# Editing a minibinder against an AsnC/Lrp family protein

The target was the transcription regulator AsnC/Lrp ligand binding domain-containing protein from Thermoprotei, or possibly one domain of it.

Target sequence: MSKAGVKGYVKTNVFFTTYDEALAEEILKLIESKYKVLEKHRSRVTNDFYFVSIEGNAEDLEELLKGKVSWFKVDVLVFR

Starting binder sequence: MSEELLKQLYKALKEASGASDEEAMKIIREVAEEVKDEDSKSEIIAKFWIKFDEKLPDSPDGRLLEVLKFFLRN

All structures and binding outcomes described here were computed, and none was measured in an experiment.

## E38K + N74T

Both edits fell in loops of the binder, where E38 only grazed target F79 and the terminal N74 had no lasting contact with the target. The predicted effect of E38K + N74T on binding was neutral.

The new K38 brushed target Y9 and F79, T74 stayed free, and binder K47 gained a salt bridge to target E39. These changes apparently added little overall, and the starting design remained the current lead.

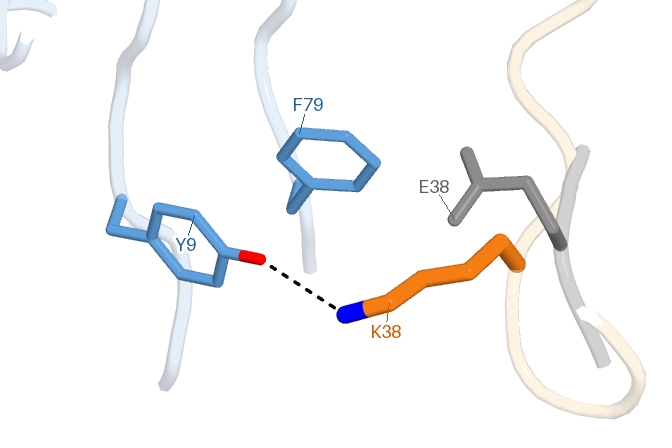
E38K beside target Y9 and F79, with the old side chain in gray, the new one in orange and target residues in blue. Throughout, dashed lines are the polar contacts of just the one model drawn; only those that persist from model to model count as bonds in the text.

## V35T + R73N

Binder V35, in helix 2, had no steady partner on the target, while R73, in helix 4, lightly touched target K73. The V35T + R73N variant was predicted to bind more strongly than the current lead.

T35 also stayed off the target, but N73 rested against target W71. Replacing arginine with a short, neutral amide may have eased repulsion from target K73 while fitting better against the indole ring, although neither edit was tested alone. Both were carried forward.

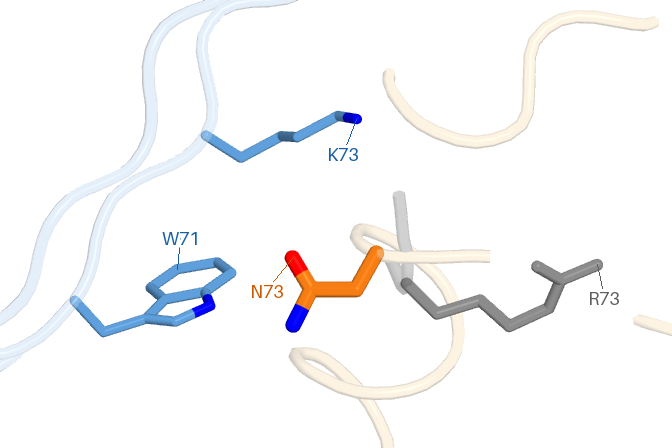
R73N with target W71 and K73.

## K47R + W49H + L65I

In binder helix 3, K47 had no stable target contact and W49 lay against target H41, S43 and F49. In helix 4, L65 met target T17 and F49. Evaluated together, K47R + W49H + L65I helped predicted binding.

R47 formed a salt bridge with target E39, and H49 kept the tryptophan's partners with a smaller ring. I65 retained target F49 but exchanged T17 for the target loop residues V45 and T46. Binder E43 lost its packing against target K11. Arginine's reach and isoleucine's branched shape plausibly suited these sites, but their shares in the gain could not be separated. This variant became the current lead.

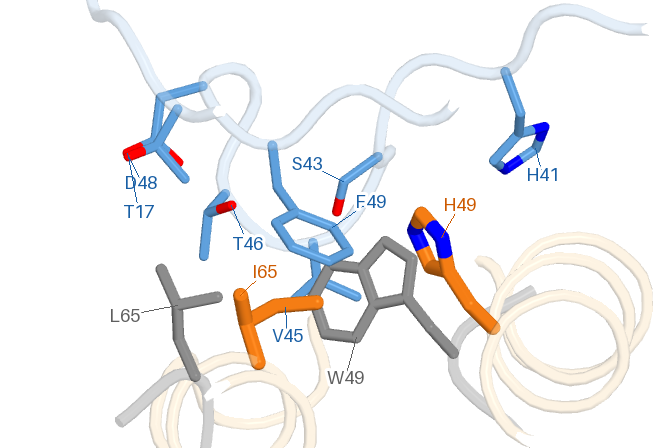
W49H and L65I among target T17, H41, S43, V45, T46 and F49.

## E38T

In the current lead, binder loop residue E38 leaned on target F79. The prediction classed E38T as affinity-enhancing.

T38 leaned on the same ring, so the contacts alone did not explain the gain. A small, uncharged side chain may be easier to settle beside phenylalanine than a charged one, which would also fit the earlier lack of benefit from the variant carrying lysine here. E38T was retained in the current lead.

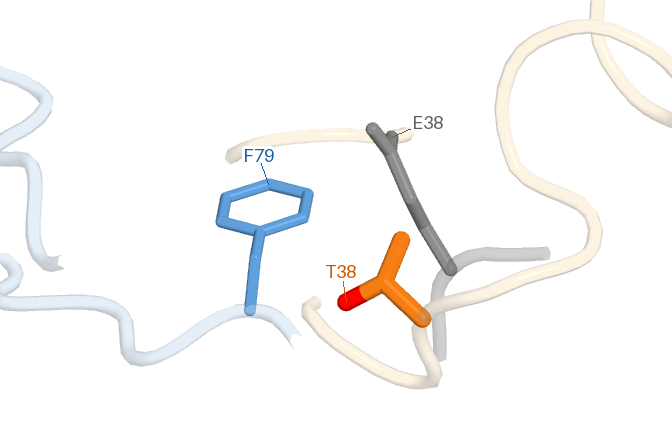
E38T next to target F79.

## K7R + P60G

Binder K7, in helix 1, was outside the interface, whereas P60, in a loop, sat against target V45. For K7R + P60G, the computed effect on binding was neutral.

R7 found no partner, G60 only skimmed target V45, and binder H49 lost its packing with target H41. The proline's contact therefore seemed dispensable. The current lead was unchanged.

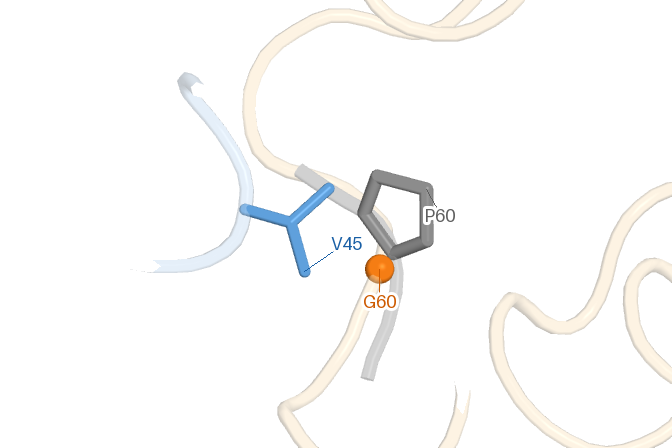
P60G next to target V45.

## Q8K + L64I

Neither Q8 in binder helix 1 nor L64 in helix 4 touched the target consistently in the current lead. Modelled binding of the Q8K + L64I variant was on par with that of the current lead.

The replacements made no steady contacts either. Binder P60 came away from target V45, again suggesting that this contact mattered little. Neither edit was kept.

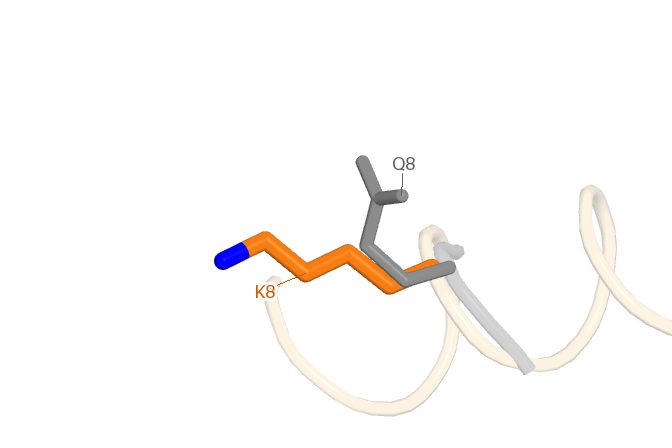
Q8K, with no target residue near enough to be drawn.

## S2A + P60G

Binder S2, at the start of helix 1, did not engage the target, and loop residue P60 rested on target V45. In the prediction, S2A + P60G neither helped nor hurt binding.

A2 remained unengaged, and G60 again made only glancing contact with target V45. The loop appeared to tolerate a flexible glycine in place of a rigid proline without profiting from it. The current lead stood.

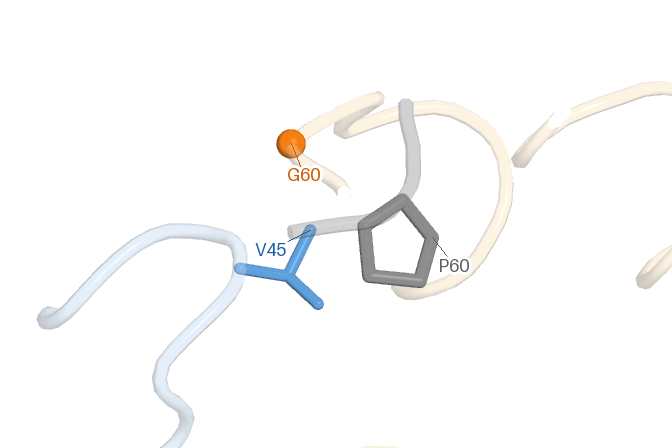
P60G and target V45.

## E43K + P60G + K69E

Binder E43, in helix 3, formed a salt bridge with target K11, hydrogen-bonded to target N13 and lay against target L77. Loop residue P60 met target V45, and K69, in helix 4, stretched across target T17, F49 and W71. The combination was predicted to be strongly affinity-reducing.

No reliable bound arrangement emerged, so new contacts could not be assigned. Because P60G had been tolerated, the charge reversals were the likelier cause. K43 would face the like-charged target K11, and E69 would bring a shorter, acidic side chain to an aromatic patch. The edits were dropped.

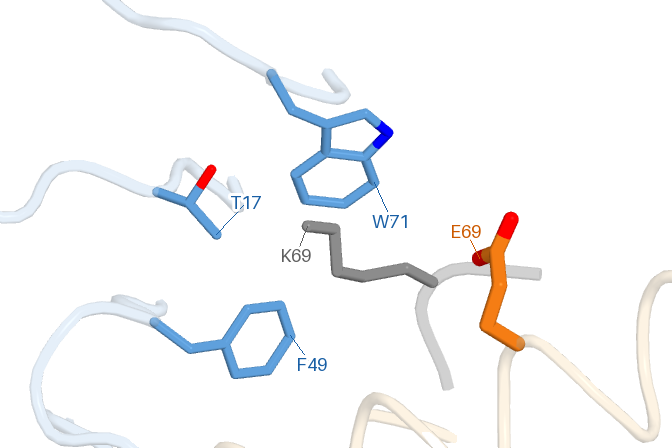
K69E near target T17, F49 and W71, with the variant laid onto the earlier design's pose.

## M25R

Binder M25 lay in helix 2 and had no persistent contact with the target. The predicted effect of M25R was unfavorable for binding.

R25 had no such contact either, leaving the result unexplained by the interface. Methionine often packs between helices, so a charge here might have disturbed the binder's own fold. The current lead kept M25.

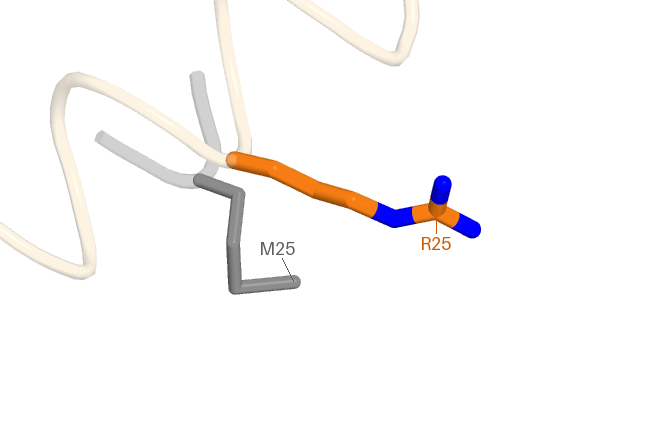
M25R, with no target residue close enough to appear.

## D53S + D61V + I65Q

Binder D53, in helix 3, packed against and hydrogen-bonded with target H41 and R44, the bonds to R44 involving backbone atoms. Loop residue D61 grazed target V45, and I65, in helix 4, fitted against target V45, T46 and F49. This variant's expected binding was weaker than that of the current lead.

S53 bonded to target S43 instead, and V61 settled on target V45. Q65 lay against target T17 and F49 and bonded to the target backbone at T46 and N47. Binder H49 and F52 gained contacts with target T46, and binder L68 with target F49, while binder P60 and K69 lost target V45 and F49, respectively. The new contacts seemingly did not repay the loss of those made by D53 and I65, and the variant was set aside.

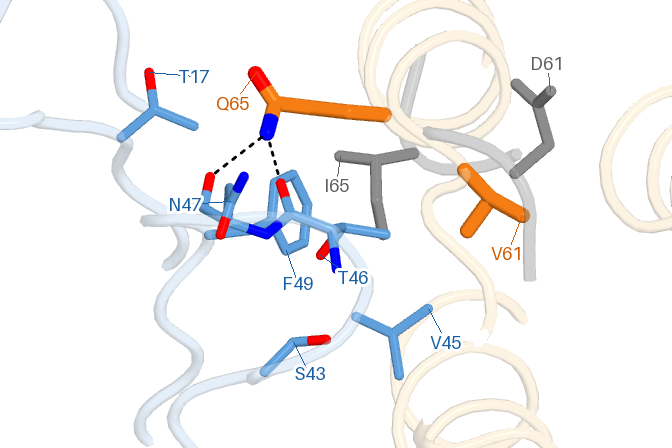
I65Q and D61V with target T17, S43, V45, T46, N47 and F49.

## F52H + E54D + L56F

In binder helix 3, F52 covered target V45 and E54 just reached target R44. Loop residue L56 had no regular target contact. Together the edits were computed to be affinity-reducing.

D54 gained a salt bridge to target R44, but H52 left the interface and F56 only brushed target V45. Binder P60 and I65 also lost their packing on that valine, and H49 lost target H41. The salt bridge probably could not offset the reduced nonpolar cover of the target loop. None of the edits was adopted.

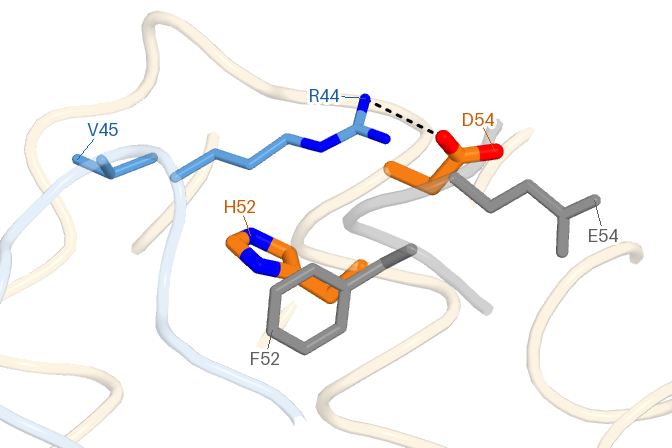
E54D and F52H beside target R44 and V45.

## A46L + I50L + L72H

In binder helix 3, A46 sat against target F15 and F51, and I50 against target H41 and F51. In helix 4, L72 contacted target F15 and W71, and its backbone bonded to target K73. When evaluated, A46L + I50L + L72H hurt predicted binding severely.

Each new residue kept the same packing partners, but the backbone bond disappeared. Binder H49 lost target H41, and binder F52 and I65 lost target V45. A bulky leucine at 46 may have wedged the helix away, and a polar histidine at 72 may have suited the aromatic surface poorly, though no single edit could be blamed. The current lead was retained.

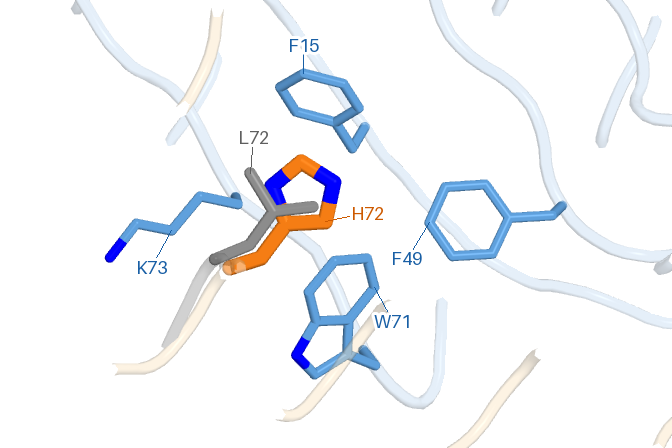
L72H among target F15, F49, W71 and K73.

## S42D + D53Y + N73M

Binder S42, in helix 3, hydrogen-bonded to target N13 and D75 and nestled against target F15. Farther along that helix, D53 held target H41 and R44, while N73, in helix 4, both touched and bonded to target W71. The prediction marked this combination as sharply affinity-reducing.

The variant could not be placed on the target with confidence. Aspartate at 42 would plausibly repel target D75, while tyrosine and methionine could not be expected to reproduce the hydrogen bonds of the side chains they replaced. Any of these could have contributed, and all were discarded.

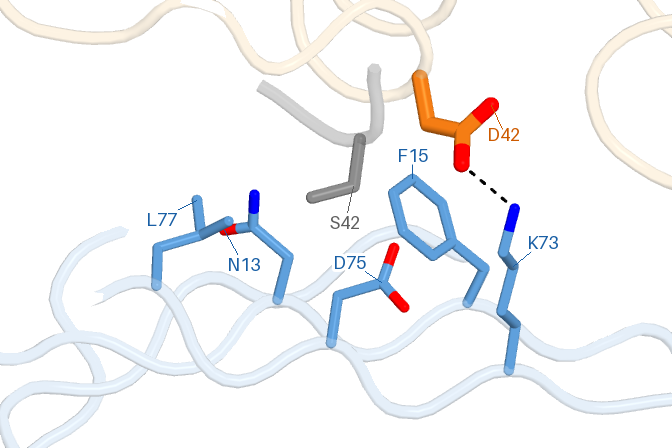
S42D with target N13, F15, K73, D75 and L77.

## R47K + H49F + I65L

In binder helix 3, R47 paired with target E39, and H49 lay against target H41, S43 and F49. In helix 4, I65 met target V45, T46 and F49. The modelled effect of R47K + H49F + I65L was highly unfavorable for binding.

K47 lost the salt bridge and L65 kept only target F49, whereas the binder's new phenylalanine preserved the histidine's partners. Binder D53 gained contact with target S43, but binder P60 and K69 lost target V45 and F49, respectively. Positions 47 and 65 had reverted to their starting residues, and the result supported the value of R47, H49 and I65 as a set. The current lead kept that set.

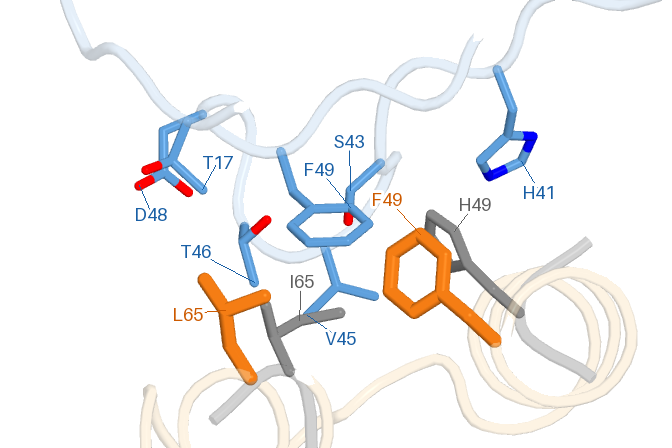
H49F and I65L among target T17, H41, S43, V45, T46 and F49.

## S42H + I65T + K69M

Binder S42, in helix 3, bonded to target N13 and D75 beside target F15. In helix 4, I65 contacted target V45, T46 and F49, and K69 spanned target T17, F49 and W71. The variant was predicted to bind far more weakly than the current lead.

Its position on the target was too uncertain for contacts to be read. Histidine may have been too large for the serine's site, threonine offered less nonpolar surface than isoleucine, and methionine lacked lysine's charged tip. Their separate effects were unknown, and none was carried forward.

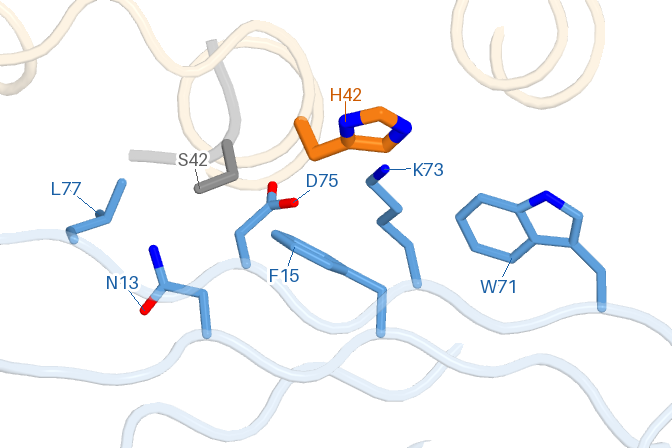
S42H with target N13, F15, W71, K73, D75 and L77.

## K69L

Binder K69, in helix 4, lay across target T17, F49 and W71. Evaluated alone, K69L greatly hurt predicted binding.

L69 still met target F49 and W71 but no longer reached T17, and binder P60 slipped off target V45. Lysine can lay its long chain along aromatic rings while offering a positive charge that interacts favorably with them. A need for both reach and charge would also fit the variants containing glutamate or methionine here, although those carried other edits. K69 stayed.

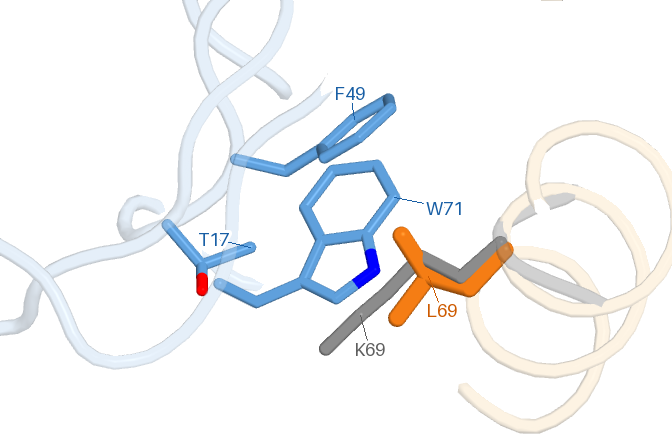
K69L against target T17, F49 and W71.

## The final design

The best design overall carried V35T + E38T + K47R + W49H + L65I + R73N. It was predicted to bind far better than the starting design, and its interface was modelled with confidence.

Final binder sequence: MSEELLKQLYKALKEASGASDEEAMKIIREVAEETKDTDSKSEIIARFHIKFDEKLPDSPDGRLIEVLKFFLNN

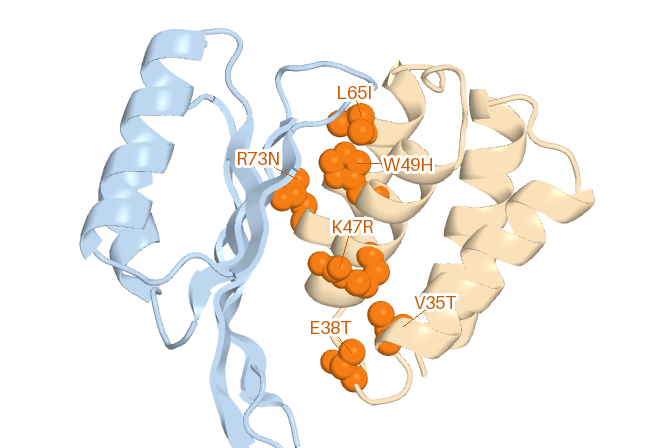
The whole final complex, with the target in pale blue, the binder in pale orange and side chains that differ from the start as orange spheres.

## What this target wants from a binder

The predictions favored a binder that laid helices 3 and 4 across the target's aromatic strand residues F15, F49, F51 and W71. The preferred binder face had a small A46, aliphatic I50 and L72, and a long, positively charged K69. Against the target's H41 to T46 stretch, it presented a compact H49, an aromatic F52, a hydrogen-bonding D53 and a branched, nonpolar I65.

Around this center, the predictions favored matched partners: binder S42 with target N13 and D75, binder E43 with target K11, binder R47 with target E39, binder N73 with target W71, and a small, neutral binder T38 on target F79. Among interface positions, only 38 and 69 were tested by single edits, so the other preferences were inferred from combinations.

The predictions argued against leucine at binder position 69 and arginine at 25. Less directly, they disfavored charge reversal at 43 or 69, bulk or negative charge at 42, bulk at 46, loss of aspartate at 53, and polar replacements at 52, 65 or 72. Extra hydrogen bonds or salt bridges did not improve predicted binding when established packing was lost along the way.